User: The target is a Streptomyces DNA primase/polymerase bifunctional N-terminal domain-containing protein, possibly just one domain: MQGTDRHLATEHWLLSTLDGPHRDRARLEWQEHGVALLPLGGLFSAVRLPGRLVEAAVGRPFASAEVDAFLAESLHGCPVIYDPHGQRYYALVPATKPVTWKKAVDDWRVVDVDCLGRGTYLGVPRVTVTRLEAQARVSYWSVPIASAALMCAPLTVARLIAAGRHRMPEEPETWRRRRPRRWALCDHDESASEAP

The starting design is a 91-residue minibinder: MKPDVKEALKAVKKILKLLEEAVNEPEKFDLKKARKIYEKAYGKIEDIQVQLIFDHIFKNVQEFSKRKKNKKKAKEAIDRIKHHAEILKKQ

Predicted structure:
């Protein structure tokens, strides 16, 4: 498959999160400003990682080529988006989270890691946007999405979180009280283990 | 409706009024005025999903500004903003 054909197939897969008329809107947004708003929870979901956690895991400043290379290696080339506006990484994961993450999700929120699924959205850059533009506050693929349906393995994301958490300094008490109150992360699918 | 959603939608309503007024008189559109409305509301929003959708709405406002002399493109940008405002209401 030629590089252009692979990019088109990957874009097609990403847009499959949307109904037909909304795909045209997303294509226009990709053409005009490089980022489209796509729903999570259908074909893929995401784990939101604060830049400081990724920085701790790597030992290098976030939003850098060194961090991008480390993430590519650690996640086995599976796709990650960086949002410079919020200074956050988004690892693309399968739509349904593993049952084993049920308890981990609460622990992860202590370090501002969030599992995003149904009912949420992600700003997804065009597949060719793989570099941070110095003057633009536009998301890019920190680790490119090389093919349709390529996603991070949940275990590798969990290991990355653990590595970053291990190396983070202990947060002062004042920072803890500033964290957003946990608003209802609905655990609305306790039967997810029964069916794909 | 959540407070952050209400704050963002209030700003979107004000901005849409500016865009609608400018469709037939594009020289009246002042992106600086729209940006001030956006920045003021954005600073009050803490919910990350609301921030993300609201930021995406403003990208379409900027596209309107670039395309405002092309009535078709201007209307398409307004339609995209209205669509994303409906998504915002559900957050």
């Amino acid at each position: 498959m030629q590089g252009t054909d692979r990019h088109l197939a990957t874009e097609h897969w990403l847009l499959s999160t949307l109904d037909g008329p909304h795909r045209d809107r997303a294509r226009l947004e990709w053409q005009e400003h490089g980022v489209a708003l796509l729903p999570l929870g259908g074909l893929f979901s995401a784990v939101r990682l604060p830049g400081r956690l990724v920085e701790a895991a790597v030992g290098r400043p976030f939003a850098s080529a060194e961090v991008d290379a480390f993430l590519a290696e650690s996640l086995h080339g599976c796709p990650v988006i960086y949002d410079p506006h919020g200074q956050r990484y988004y690892a693309l994961v399968p739509a349904t989270k593993p049952v084993t993450w049920k308890k981990a999700v609460d622990d992860w929120r202590v370090v501002d890691v969030d599992c995003l699924g149904r009912g949420t959205y992600l700003g997804v850059p065009r597949v060719t946007v793989t570099r941070l533009e110095a003057q633009a506050r536009v998301s890019y693929w920190s680790v490119p999405i090389a093919s349709a349906a390529l996603m991070c393995a949940p275990l590798t994301v969990a290991r990355l979180i653990a590595a970053g958490r291990h190396r983070m300094p202990e947060e002062p008490e004042t920072w803890r009280r500033r964290r957003p109150r946990r608003w209802a992360l609905c655990d609305h699918d306790e039967s997810a283990s029964e069916a794909p | 409706m959540k407070p952050d959603v209400k704050e963002a939608l209030k700003a979107v309503k004000k901005i849409l009024k500016l865009l609608e007024e400018a469709v037939n008189e594009p020289e009246k559109f002042d992106l600086k005025k729209a940006r001030k409305i956006y920045e003021k509301a954005y600073g009050k929003i803490e919910d990350i999903q609301v921030q993300l959708i609201f930021d995406h709405i403003f990208k379409n406002v900027q596209e309107f500004s670039k395309r405002k002399k092309n009535k078709k493109k201007a209307k398409e940008a307004i339609d995209r903003i209205k669509h994303h405002a409906e998504i915002l209401k559900k957050q």

Where does it sit?

Advisor: Mainly through its third and fourth helices, it lies against a helical stretch of the target bearing R25, E29 and E32, strands bearing L37, Y121 and L122, and a loop bearing H85. All structures and binding outcomes here are computational estimates, and none has been measured.

User: Would D55S in the binder be considered an affinity-maturing substitution?

Advisor: No, it erodes predicted affinity. D55, on helix 3, rests against target H85. Serine keeps no steady contact and the binder docks differently, perhaps because the shorter side chain cannot hold that loop.

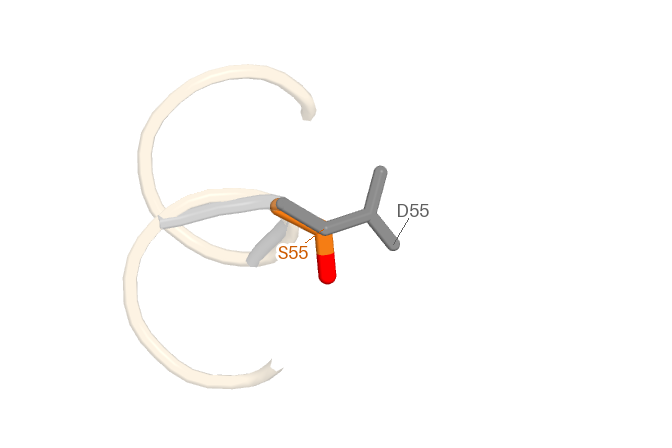
D55S, with the old side chain gray and the new one orange; target residues, blue in close-ups, are too distant to appear here. In every panel, a dashed line is a polar contact in that particular model; only those that persist from model to model count as bonds in the text.

User: Classify the effect of N60L on binding as increased, decreased, or unchanged.

Advisor: Sharply decreased, in the prediction. N60, on helix 3, hydrogen-bonds to target E29. With leucine, which cannot donate that bond, no reliable binding arrangement emerges.

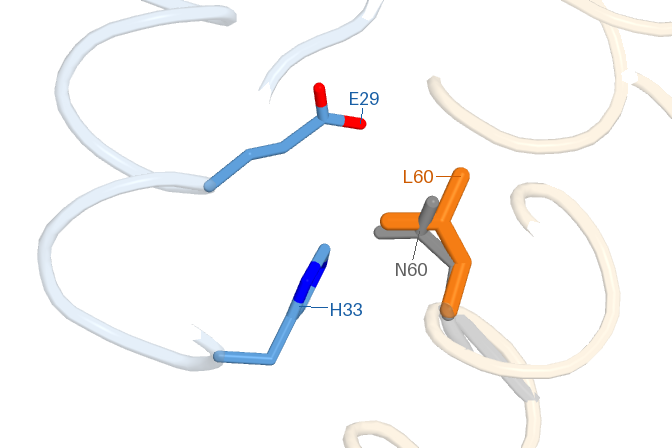
N60L, overlaid on the earlier pose beside target E29 and H33.

User: Does binding survive H84Q intact?

Advisor: No, it is predicted to weaken greatly. H84, on helix 4, hydrogen-bonds to target E29 and touches target L37. Glutamine leaves the docking uncertain although it can also donate hydrogen bonds, suggesting that the ring's shape matters.

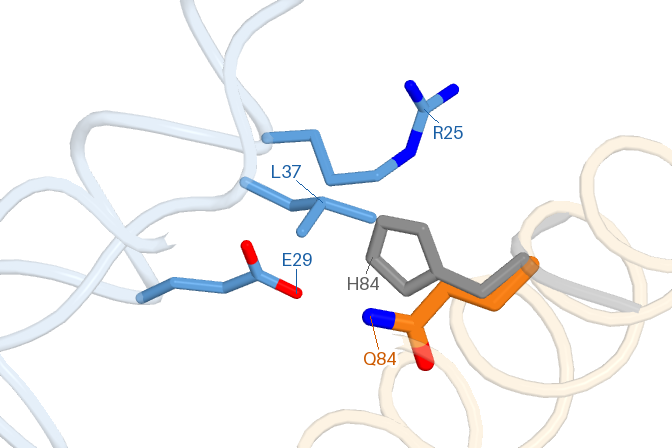
H84Q, overlaid on the earlier pose beside target R25, E29 and L37.

User: Is the E63K mutant likely to gain or lose affinity?

Advisor: It is expected to lose a great deal. E63, on helix 3, lies against the similarly negative target E32. The mutant docks differently, with lysine near the positive target R25, exchanging one like-charge pairing for another.

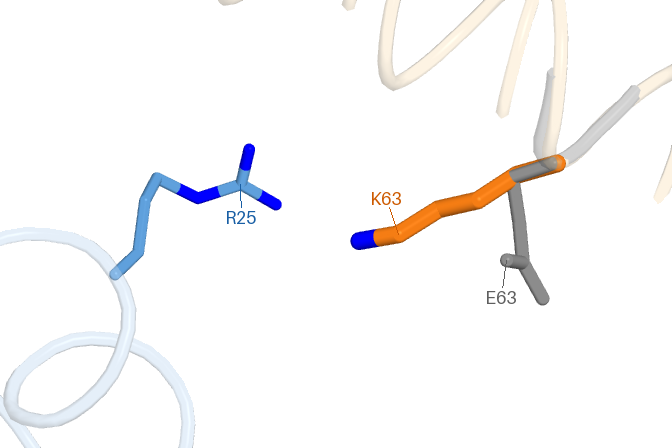
E63K in the mutant's pose, with target R25.

User: Would Y38Q mature affinity?

Advisor: No, predicted affinity falls steeply. Y38, on helix 2, only grazes target H85, yet the mutant cannot be placed reliably. So slight a contact does not explain the loss.

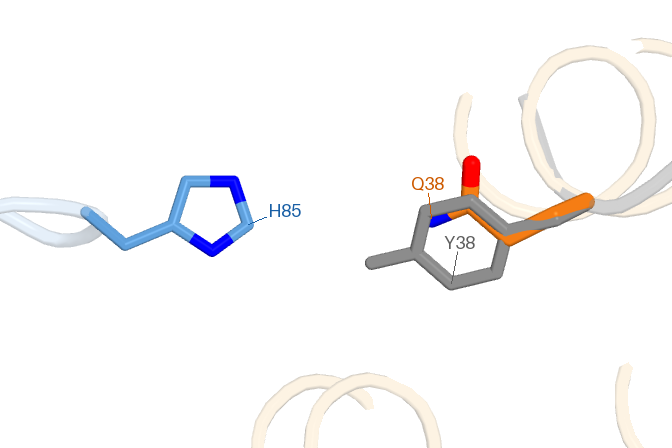
Y38Q, overlaid on the earlier pose beside target H85.

User: How would you classify the effect of L52A?

Advisor: Computed binding is greatly decreased. L52, on helix 3, nestles against target L122, and the alanine mutant has no dependable docking. A methyl group is probably too small to sustain this hydrophobic contact.

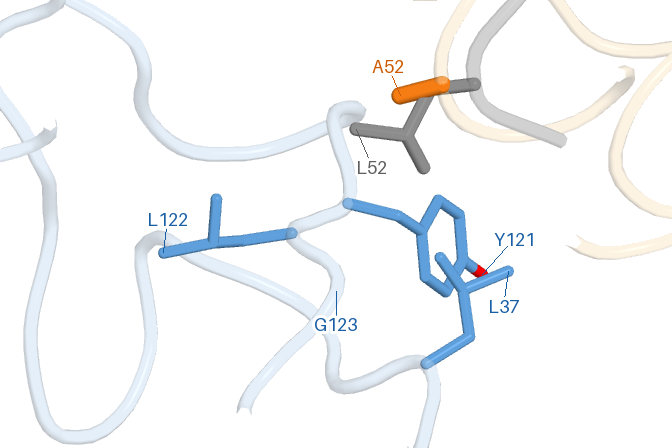
L52A, with target L37, Y121, L122 and G123.

User: Does binding come through H56N intact?

Advisor: No, modelled binding weakens severely. From helix 3, H56 hydrogen-bonds to target E29 and presses against it and target A36 and L37. Asparagine gives no trustworthy pose, plausibly because it lacks the reach and surface to do both jobs.

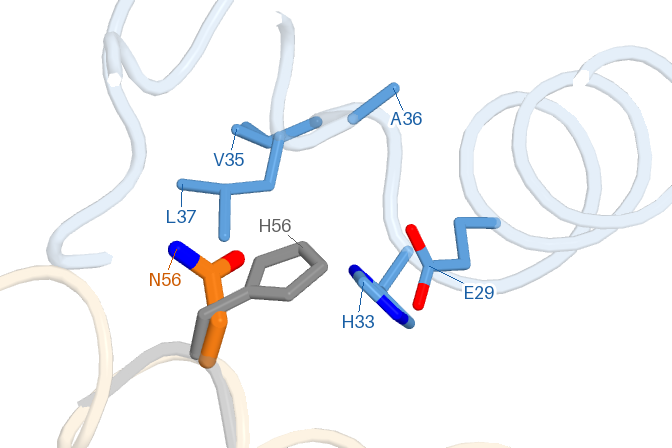
H56N, overlaid on the earlier pose beside target E29, H33, V35, A36 and L37.

User: Assess whether R80M is likely to gain or lose affinity.

Advisor: Likely neither; predicted affinity holds. R80, on helix 4, lies along target R25 and E29 and forms a salt bridge with target E32. Methionine keeps the packing and adds target L28, but the bridge goes, as does binder H83's hydrogen bond to target R25. The added packing may offset those losses. The starting design remains the incumbent, the best so far.

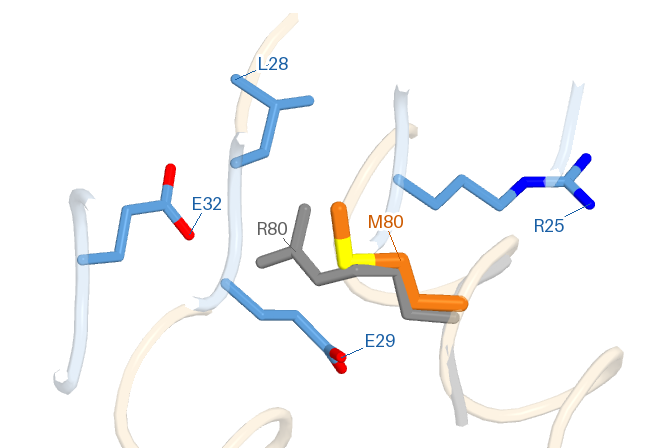
R80M, with target R25, L28, E29 and E32.

User: Would H83F count as affinity-maturing?

Advisor: No, it lowers computed affinity. H83, on helix 4, both touches and hydrogen-bonds to target R25. Phenylalanine contacts target H22 and R25 but cannot make that bond, and binder N60 loses its bond to target E29. Together, these polar losses may outweigh the extra contact.

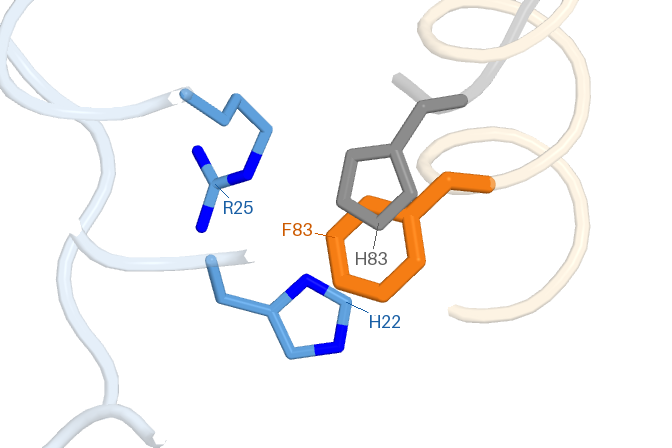
H83F, with target H22 and R25.

User: Is binding increased, decreased, or unchanged by I48P?

Advisor: Increased, by prediction, so this mutant becomes the incumbent. Both residues lean on target R48 and R88. Elsewhere, binder H84 gains contact with target R25, and binder Q91 hydrogen-bonds to the backbone of target G119. Proline often suits the beginning of a helix, and its rigidity early in helix 3 may help seat the binder.

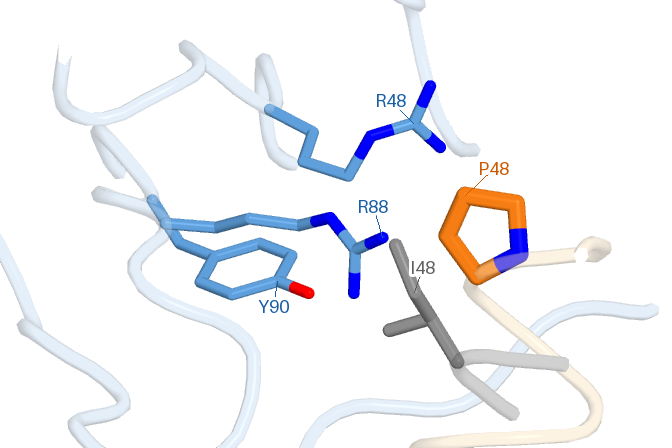
I48P, with target R48, R88 and Y90.

User: With P48 carried forward, does binding survive E46D intact?

Advisor: Yes, predicted binding is about the same, and the incumbent stays. Binder loop residue E46 brushes target R88, while aspartate brushes target R177 and R179. Neither seems engaged enough to matter.

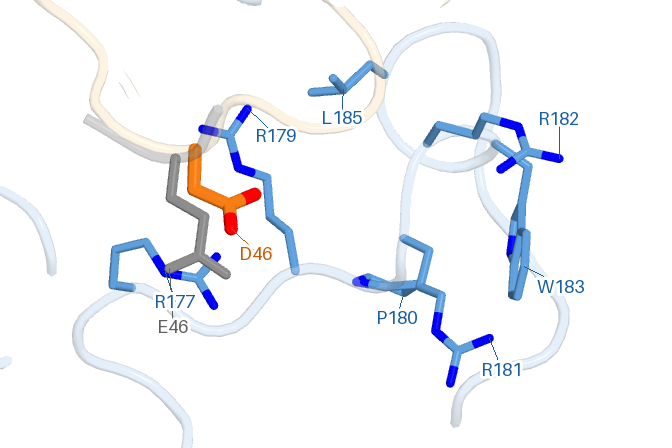
E46D, with nearby target residues including R177 and R179.

User: Is H83Y likely to gain or lose affinity?

Advisor: Likely neither; affinity is expected to hold, and the incumbent keeps histidine. Like phenylalanine, tyrosine contacts target H22 and R25 without histidine's hydrogen bond. This time binder N60 does not lose its bond, which may explain the milder result, though the two mutants also differ at position 48.

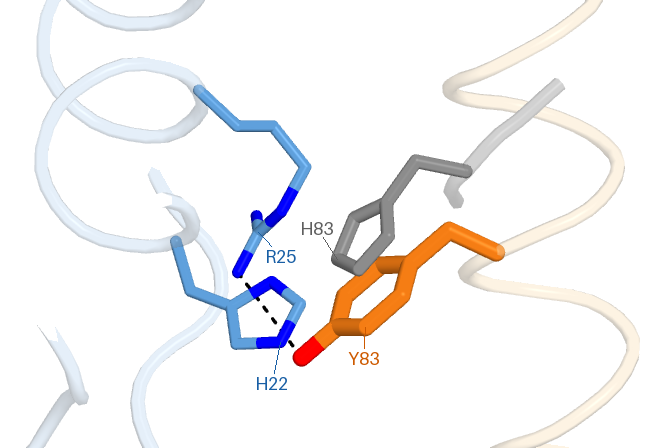
H83Y, with target H22 and R25.

User: Would D55E be an affinity-maturing change?

Advisor: No, it erodes modelled affinity. In the incumbent, D55 touches and hydrogen-bonds to target H85, near the negative target D83. Glutamate keeps both neighbours but loses the bond, the pose shifts, and binder Y38 no longer rests on target H85. Taken with the serine result, this suggests that aspartate's particular reach suits the site.

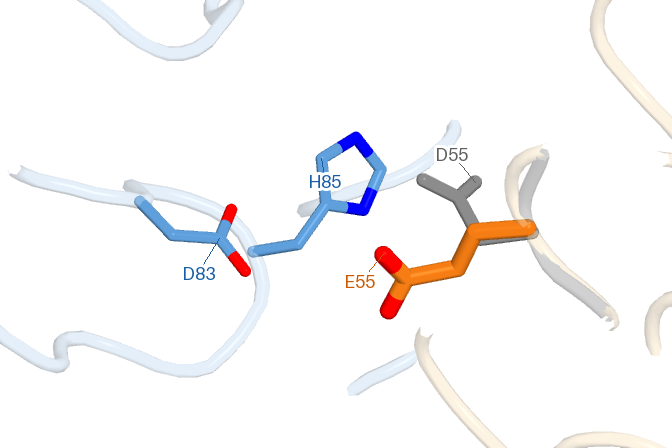
D55E in the mutant's pose, with target D83 and H85.

User: Classify the effect of E63S on binding.

Advisor: Predicted binding is increased, and S63 joins P48 in the incumbent. Glutamate sits against the negative target E32, whereas serine only skims target E32 and H33. Binder R67 now lies against target E32, forming a salt bridge and a hydrogen bond to its backbone, although binder H84 loses contact with target R25. A small neutral residue probably relieves repulsion and makes room for R67.

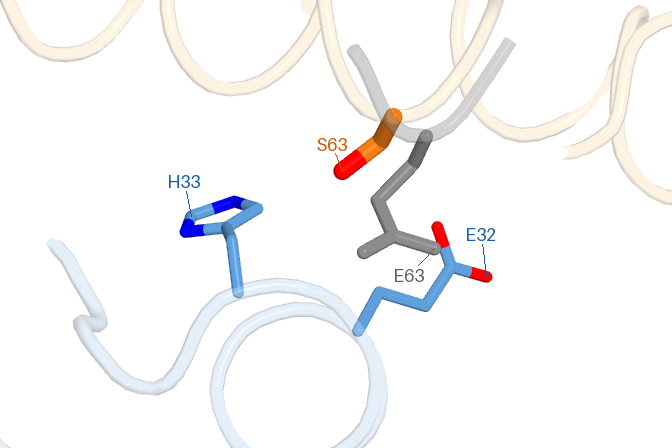
E63S, with target E32 and H33.

User: Does binding stay intact with R35K?

Advisor: Yes, computed binding is essentially level, so the incumbent stands. Neither arginine nor lysine at this helix 2 position makes lasting contact with the target.

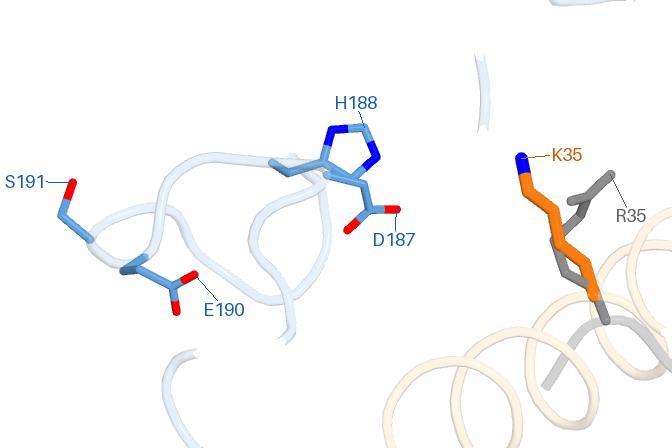
R35K, with target D187, H188, E190 and S191.

User: Assess whether S63R is likely to gain or lose affinity.

Advisor: It is predicted to lose affinity heavily. Where serine hardly meets the target, arginine packs against target E32 and forms a salt bridge. However, the pose shifts: binder H56 leaves target V35, and binder N60 and R67 lose their hydrogen bonds to target E29 and the E32 backbone, respectively. The new bridge apparently costs more than it adds.

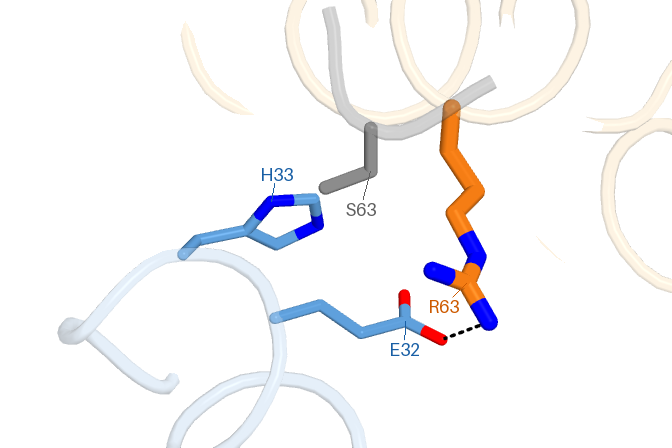
S63R, with target E32 and H33.

User: Which design ranks best overall?

Advisor: The one carrying I48P and E63S, which is predicted to bind far better than the start: MKPDVKEALKAVKKILKLLEEAVNEPEKFDLKKARKIYEKAYGKIEDPQVQLIFDHIFKNVQSFSKRKKNKKKAKEAIDRIKHHAEILKKQ

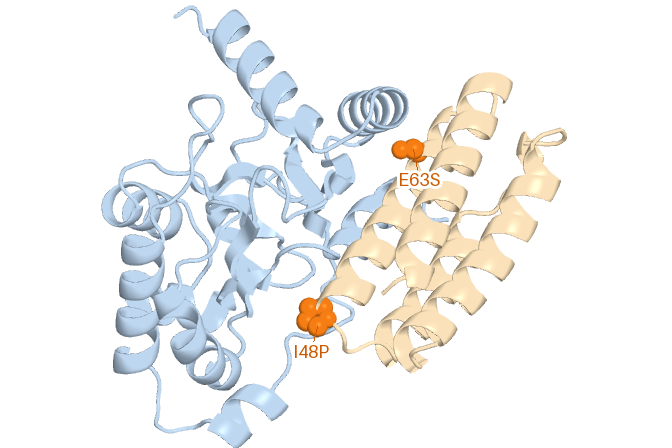
The final complex, with the target pale blue, the binder pale orange, and the side chains changed by I48P and E63S as orange spheres.

User: What does this target want from a binder?

Advisor: The predictions favor hydrogen-bond donors around target E29, supplied by binder H56, N60 and H84, alongside hydrophobic packing from binder L52. Binder I53 and I87 extend that packing toward target Y121, though neither is varied here. Near target H85, they favor binder D55 over serine or glutamate, and Y38 over glutamine.

They also favor proline at binder position 48 and a small neutral serine at 63, with binder R67 engaging target E32. Binder positions 35 and 46 tolerate conservative substitutions, 80 accepts methionine, and 83 accepts tyrosine, whereas phenylalanine there fares worse in the starting design.

The predictions argue against shrinking L52, replacing the donors around target E29, or putting a long positive side chain at binder position 63, even one that makes a salt bridge of its own.